# Shaping an antibody against V-type ATP synthase subunit F

The binder covers a mostly helical surface on V-type ATP synthase subunit F from a Candidatus Woesearchaeota archaeon. The patch mixes exposed hydrophobic side chains and small alanines with glutamates and a lysine. The binder is an antibody Fv, and its structures and binding effects are all computed estimates that only experiments could confirm.

Target sequence: MELAVIGREDFCLGFSLAGVRNVFETESPADSLGKVFENAGVGVVVFDESLAEKLDEFEKAKIEASVMPVFVMLSLKEERDDLKRMIKKTLGIEL

Starting antibody: VH: EVQLLESGGGLVQPGGSLRLSCAASGITFSDKRWMYWVRQAPGKGLEWIGSIYLSDESSTYYADSAKGRFTISRDNSKNTLYLQMNSLRAEDTAVYYCARGGPSQPFFFALWGQGTLVTVSS VL: DIQMTQSPSSLSASVGDRVTITCQASESVIGNFLAWYQQKPGKAPKLLIYRVSSLESGVPSRFSGSGSGTDFTLTISSLQPEDFATYYCQQNSLTPGKGITFGGGTKVEIK

This is the structural model for those sequences.
Amino acid sequence: MELAVIGREDFCLGFSLAGVRNVFETESPADSLGKVFENAGVGVVVFDESLAEKLDEFEKAKIEASVMPVFVMLSLKEERDDLKRMIKKTLGIEL
Amino acid sequence: EVQLLESGGGLVQPGGSLRLSCAASGITFSDKRWMYWVRQAPGKGLEWIGSIYLSDESSTYYADSAKGRFTISRDNSKNTLYLQMNSLRAEDTAVYYCARGGPSQPFFFALWGQGTLVTVSS
Amino acid sequence: DIQMTQSPSSLSASVGDRVTITCQASESVIGNFLAWYQQKPGKAPKLLIYRVSSLESGVPSRFSGSGSGTDFTLTISSLQPEDFATYYCQQNSLTPGKGITFGGGTKVEIK
Repeated sequence: MELAVIGREDFCLGFSLAGVRNVFETESPADSLGKVFENAGVGVVVFDESLAEKLDEFEKAKIEASVMPVFVMLSLKEERDDLKRMIKKTLGIEL
Repeated sequence: EVQLLESGGGLVQPGGSLRLSCAASGITFSDKRWMYWVRQAPGKGLEWIGSIYLSDESSTYYADSAKGRFTISRDNSKNTLYLQMNSLRAEDTAVYYCARGGPSQPFFFALWGQGTLVTVSS
Repeated sequence: DIQMTQSPSSLSASVGDRVTITCQASESVIGNFLAWYQQKPGKAPKLLIYRVSSLESGVPSRFSGSGSGTDFTLTISSLQPEDFATYYCQQNSLTPGKGITFGGGTKVEIK
């Protein structure tokens, strides 16, 4: 089960540097949403909350109701710091 | 067992109005549920009429054939979905189904009622 | 709205035959939001396949779906007597404002 990221340049940079393979840097998320829904290997999508205003009601509803993949809405500042902290803790603890 | 049951169908004159009900049993209407109305004219195919996303601020969506004439609403206390149909025409004659999305496939019609017949004729 | 053209409109086949039904969309069905339904006379439709190729719970494995973009296929690998029905494709593409549409149906008759 893989992780994908959809977001603006700044949002995506840290995930790319951390080795996430499915990174969709975009200002217009609709095509990227299609691609992640079409990829059966993606189980979790980290979505840049700043792009939510670009989505219509249908797209928002599909994200909200999705179980496979599940969407995690993060802001650049608050949730990126939390996610980075969790990644460091996990890598430092395991193996 | 989860079931949907439509009611309120019947004979109505052109220009008239009718309200269909869809009662749910075996579940409660909870948040994050998509529900639908779909119709089928006698001997014809399926036609989506409209959708509702059950949330605090329910959102409704309509096919062009229904816009301005049909209204989807709900009453969570009665576990019931409604289709208010106004300005009815002969081409609205059909079996009307309510349907619900599934937990893993909310945008497809996983559960259907048995349908209620609406006949629009003078 | 995305138009869905189903072929054939009807067919006759024998028990044990491989049956293929196609559905063509007027534009791409984004996100693989395409389903197949079975409807028997006097009954409500039943969801068979969602997201192009995922089998709904309780659906026999002889049913399969494939396709992408604009071209989609439902296959019954070995037709059974209970498979006599009309089959519909349905799209709910991620494309904003396109609505939900069904194909015109394919009636499968057992010889």

H: and L: mark heavy and light chain residues, numbered sequentially along each chain, and unprefixed residues belong to the target. Initially, the heavy chain lies against F58, A61, K62, E64 and A65, while the light chain meets L33, F37, E38, E59 and K62. Each trial is compared with the parent sequence, meaning the best design so far.

## The light chain around K62 and F37

Q: What does L:N92D + L:G97P do to CDR-L3?

A: It is predicted to be advantageous, and both mutations enter the parent sequence. L:D92 keeps the asparagine's backbone hydrogen bond to K62 and adds a salt bridge to it. L:G97 grazed D56 and F58, whereas the proline makes no steady contact here. Elsewhere, H:F107 gains S66 and L:L94 loses E59. Charge pairing is a plausible cause, though proline could also help by stiffening the loop.

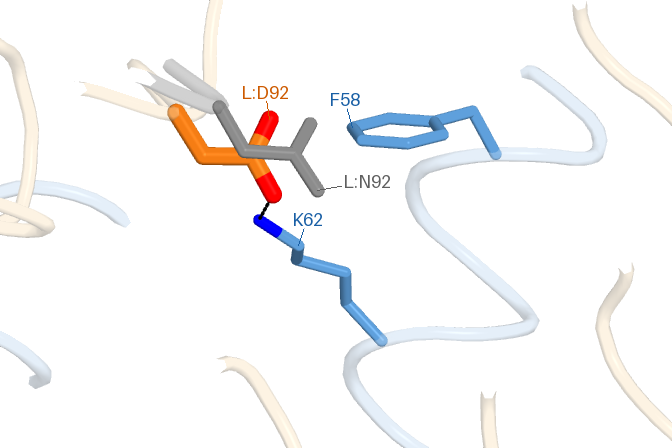
L:N92D near F58 and K62, with the old side chain gray, the new one orange and target residues blue. Only one of the repeated predictions is pictured each time, with dashes for its possible hydrogen bonds; some don't hold up in repeat predictions, and the text doesn't count them.

Q: How does L:G31T + L:D92W fare?

A: A large loss is predicted, and the antibody cannot be placed reliably. In the parent sequence, L:G31 makes a backbone hydrogen bond to E38. Branched threonine may strain that backbone, while tryptophan cannot replace the aspartate's salt bridge to K62.

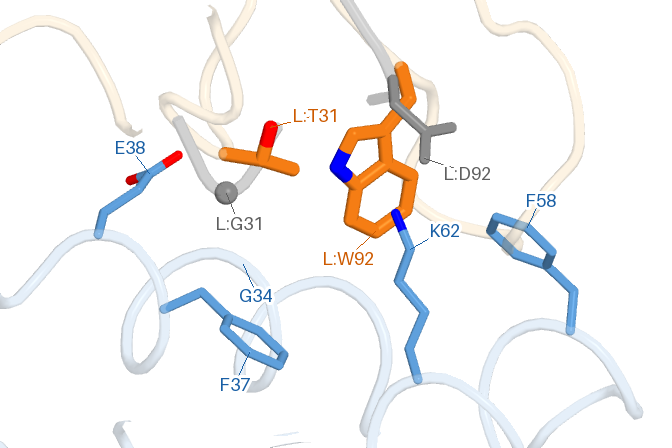
L:G31T + L:D92W overlaid on the parent pose, near F37, E38, F58 and K62.

Q: What follows from L:R51L + L:D92Y?

A: The pair is predicted to be severely damaging, with no dependable pose. L:R51 in CDR-L2 rests on F37 and hydrogen-bonds to its backbone, a bond that a leucine side chain cannot make. Tyrosine also removes the negative charge facing K62. Either change could be responsible.

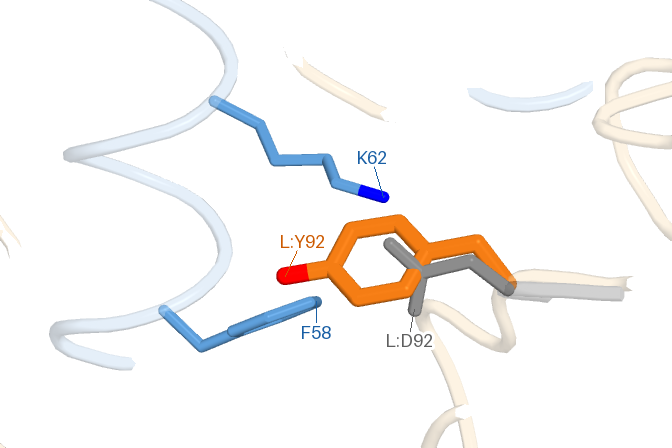
L:D92Y overlaid on the parent pose, beside F58 and K62.

Q: What is the effect of L:L94S + L:K98Y?

A: It brings a large predicted loss and an uncertain binding position. L:L94 sits against L33 and F37, hydrophobic residues that a small, polar serine would cover poorly. L:K98 has no steady target contact, making position 94 the likelier cause.

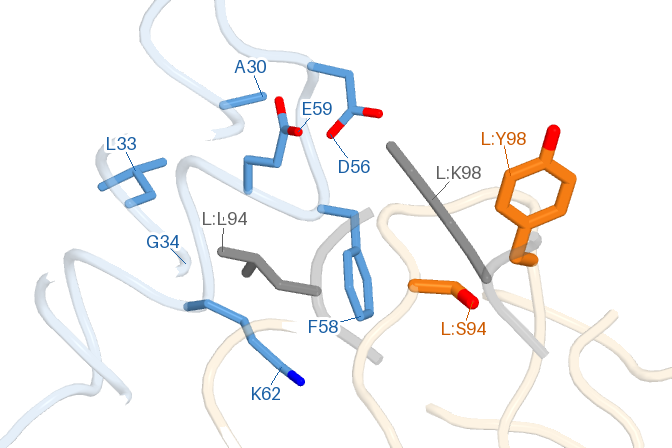
L:L94S + L:K98Y overlaid on the parent pose, near L33, D56, F58, E59 and K62.

## The heavy chain beside A61 and A65

Q: How does the interface respond to H:Y53N + H:P106M?

A: The predicted loss is large, and no convincing pose emerges. H:Y53 in CDR-H2 lies across A61, E64 and A65 and hydrogen-bonds to E64. Asparagine is probably too small and polar to cover that surface. H:P106 only brushes A65, but replacing a proline could reshape CDR-H3.

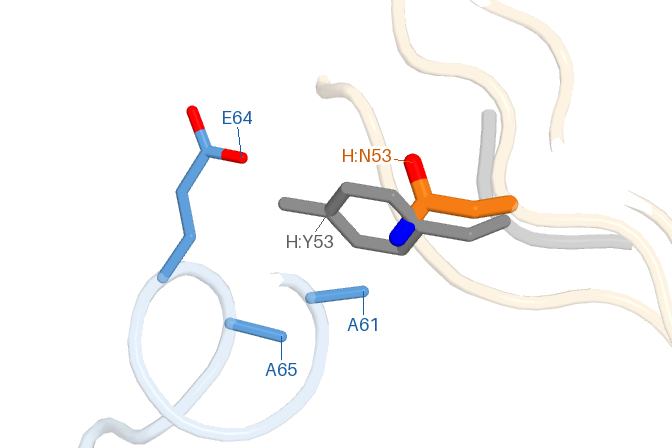
H:Y53N overlaid on the parent pose, beside A61, E64 and A65.

## The light chain loops and the rim near V67

Q: What happens with L:I30P + L:L94V?

A: These mutations are predicted to be strongly damaging, leaving the pose unresolved. Valine is hydrophobic but shorter than leucine, so it may fall short of L33 and F37. L:I30 has only marginal contact with G34 and E38, yet proline there could distort CDR-L1.

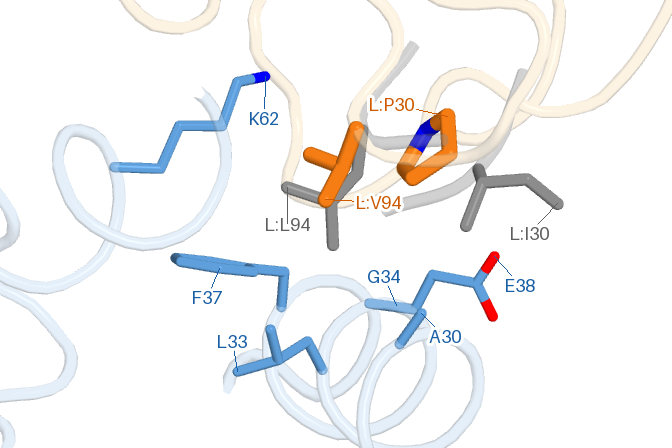
L:I30P + L:L94V near L33, G34, F37, E38 and K62.

Q: How does L:F33A + L:K98S compare with the parent sequence?

A: It gives a large predicted loss, without a trustworthy pose. The L:F33 ring packs against F37 and K62, and alanine offers little to replace it. Since L:K98 makes no lasting target contact, the missing ring is the more natural explanation, although neither mutation is tried alone.

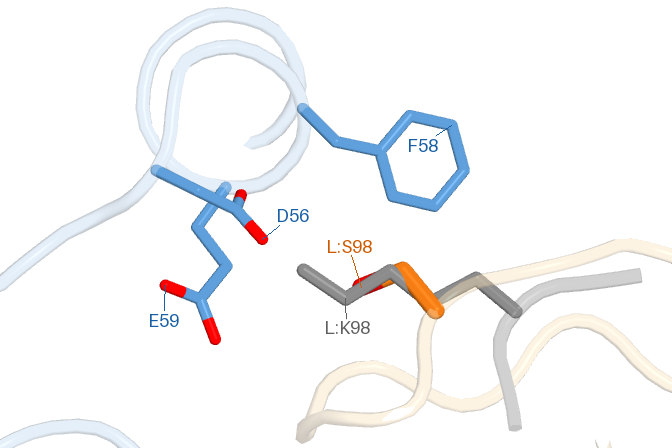
L:K98S near D56, F58 and E59.

Q: What comes of H:P103S + L:I30T?

A: The pair is predicted to be tolerated, with essentially no change, and the parent sequence stays. Serine grazes V67 as proline did, and threonine keeps the faint contact with E38 but not G34. L:D92 loses its backbone hydrogen bond to K62 without an evident net cost. These peripheral positions seem to accept small polar residues.

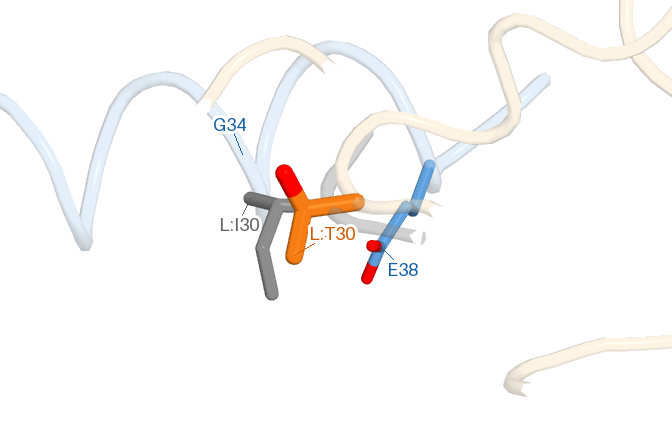
L:I30T beside G34 and E38.

Q: Where does H:P103I + L:S93T leave the design?

A: It is predicted to be damaging, so it is not kept. Isoleucine, like proline, only skims V67. At L:93, a slight touch on F58 gives way to one on K62. Such small contact changes do not explain the loss.

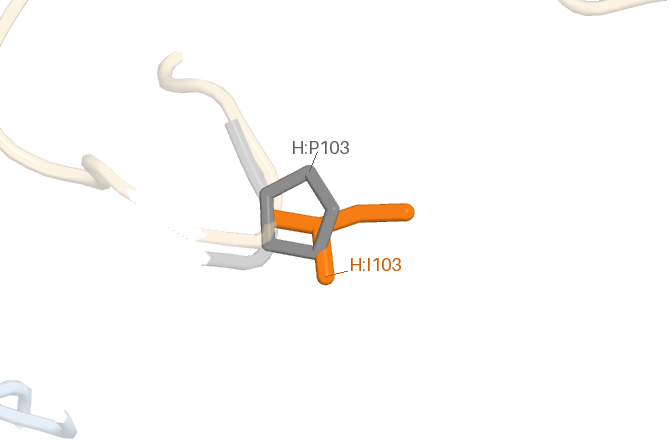
H:P103I, with no target residue close enough to be drawn.

## CDR-L1 beside E38

Q: What does L:G31F + L:N32L do?

A: A large loss is predicted, with no reliable placement. Both original residues engage E38, L:G31 through a backbone hydrogen bond and L:N32 by packing. The larger, hydrophobic replacements may crowd this spot and are poor partners for a carboxylate.

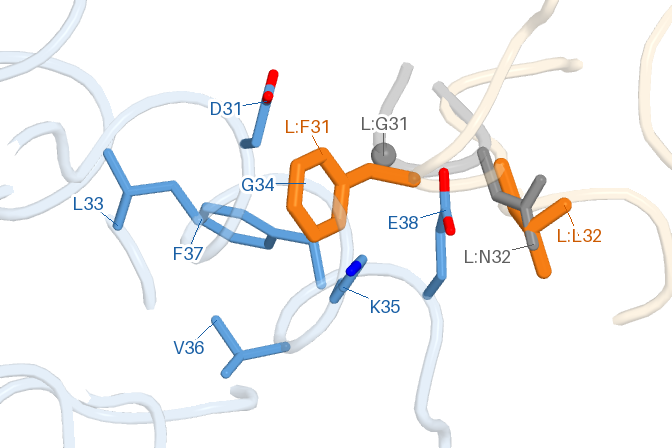
L:G31F + L:N32L overlaid on the parent pose, near G34, K35, F37 and E38.

Q: What is the result of L:N32G + L:S93G?

A: The combination is predicted to be heavily damaging, and its pose is uncertain. Glycine removes the L:N32 side chain that lies against E38, while L:S93 had only a glancing contact with F58. The added flexibility might also loosen CDR-L1 and CDR-L3.

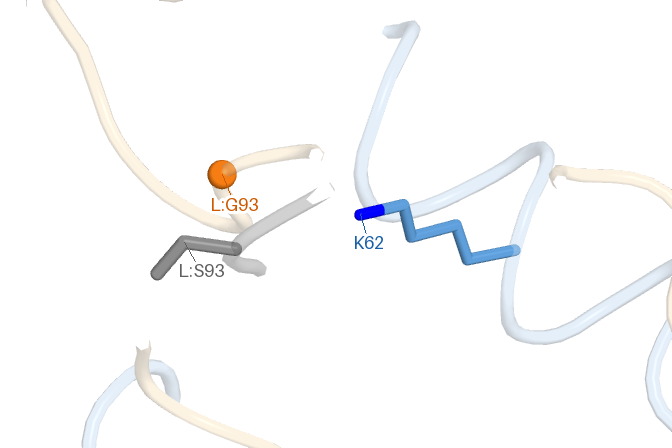
L:S93G beside K62.

## The heavy chain along the K62 helix

Q: How does H:W34F + H:Y53F fare?

A: This is a predicted gain, and both mutations join the parent sequence. In CDR-H1, H:W34 packed against F58 and A61, whereas the smaller phenylalanine meets A61 and A65. H:F53 stays on A61 and E64 but gives up A65 and the hydrogen bond to E64. H:S59 gains a hydrogen bond to E57. Nonpolar rings may fit well over the alanines. Alongside the asparagine trial, this suggests that the ring at H:53 matters more than its hydroxyl.

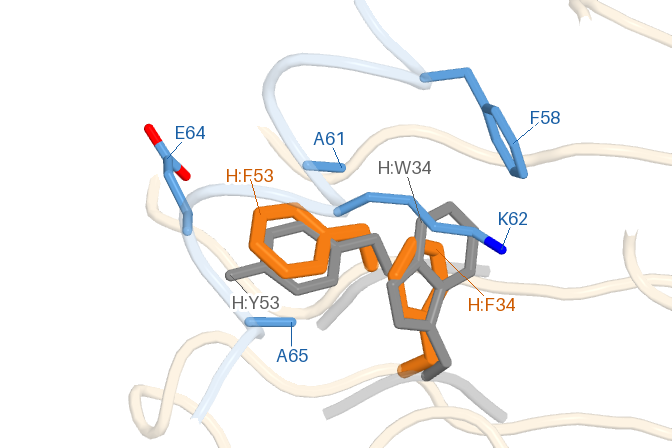
H:W34F + H:Y53F near F58, A61, K62, E64 and A65.

Q: What follows from H:F107W + L:G31N?

A: The outcome is a large predicted loss. H:F107 in CDR-H3 covered K62, A65 and S66. Tryptophan trades A65 for F37 and adds a hydrogen bond to the K62 backbone. L:N31 lacks glycine's backbone bond to E38 and only brushes G34, F37 and E38. L:F33 also loses its packing on K62, L:D92 its backbone bond to K62, and H:S59 its bond to E57. The extra bulk may displace neighbors, outweighing the new contacts.

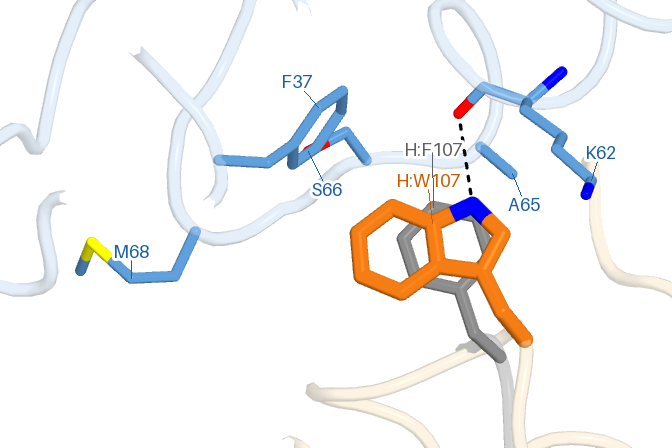
H:F107W near F37, K62, A65, S66 and M68.

Q: What is the effect of H:R33F + L:G31R?

A: It is predicted to be very damaging, and no credible pose results. H:R33 makes only slight contact with A65 and V67. Arginine at L:31 might seem a match for E38, but the existing bond uses the backbone. Every replacement of this glycine accompanies a large predicted loss, suggesting a need for its small size or backbone freedom, though another mutation is always present.

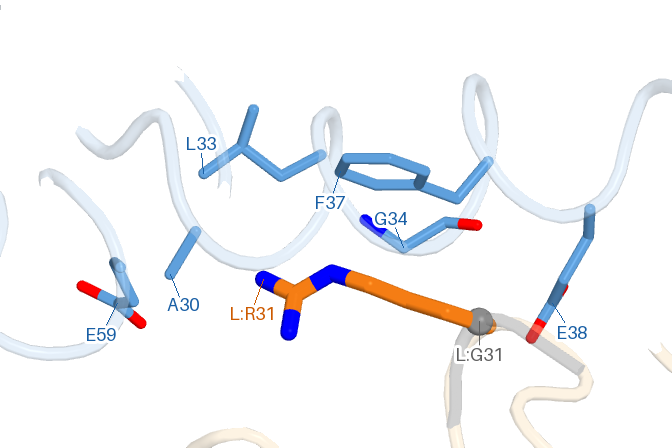
L:G31R overlaid on the parent pose, near L33, G34, F37 and E38.

## CDR-L3 against L33 and F37

Q: What happens with H:D56S + L:L94F?

A: The pair is predicted to be advantageous, and both mutations are kept. L:F94 retains leucine's packing against L33, F37 and K62 and also reaches E59. Neither residue at H:56 makes steady target contact, and the H:S59 bond to E57 disappears. Fuller hydrophobic coverage at L:94 would fit both this gain and the losses with serine and valine, but H:D56S may contribute too.

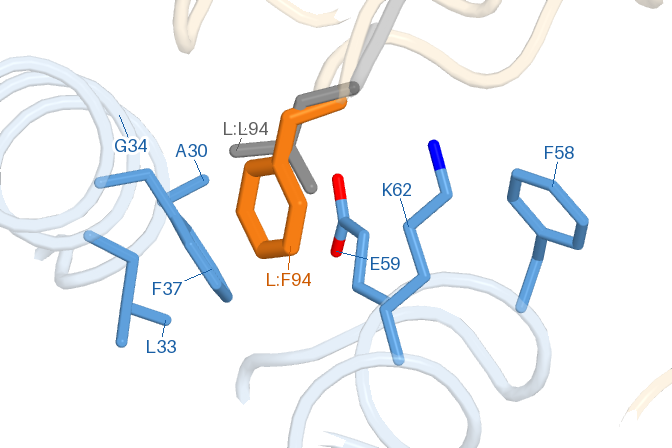
L:L94F near L33, F37, F58, E59 and K62.

## The whole interface

The best design carries H:W34F + H:Y53F + H:D56S + L:N92D + L:G97P + L:L94F. It shows a large predicted gain over the start, with moderate confidence in the modelled interface.

Final antibody: VH: EVQLLESGGGLVQPGGSLRLSCAASGITFSDKRFMYWVRQAPGKGLEWIGSIFLSSESSTYYADSAKGRFTISRDNSKNTLYLQMNSLRAEDTAVYYCARGGPSQPFFFALWGQGTLVTVSS VL: DIQMTQSPSSLSASVGDRVTITCQASESVIGNFLAWYQQKPGKAPKLLIYRVSSLESGVPSRFSGSGSGTDFTLTISSLQPEDFATYYCQQDSFTPPKGITFGGGTKVEIK

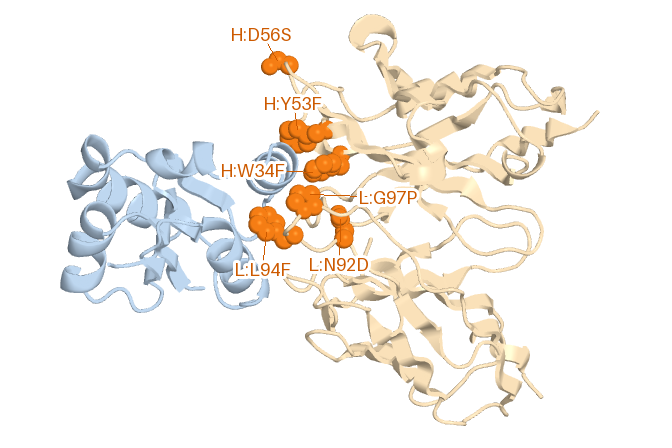
The final complex, with the target pale blue, the binder pale orange and side chains that differ from the start shown as orange spheres.

The predictions favor aromatic cover over the target's hydrophobic surfaces. L:F94 meets L33 and F37, with L:F33 and H:F107 also packing against F37 and K62. H:F34 and H:F53 cover A61 and A65. At the edge, H:Y61 lies against E57 and F58, and L:P97 now packs against D56, F58 and E59.

For the polar contacts, they favor an aspartate at L:92 to pair with K62, glycine at L:31 and asparagine at L:32 beside E38, and arginine at L:51 to bond with the F37 backbone.

Because the mutations come in pairs, individual effects remain inferences. With that caution, the predictions argue against shrinking L:F33 or L:F94, putting a small polar residue at H:53, enlarging L:G31 or H:F107, or replacing the L:92 charge with a bulky ring.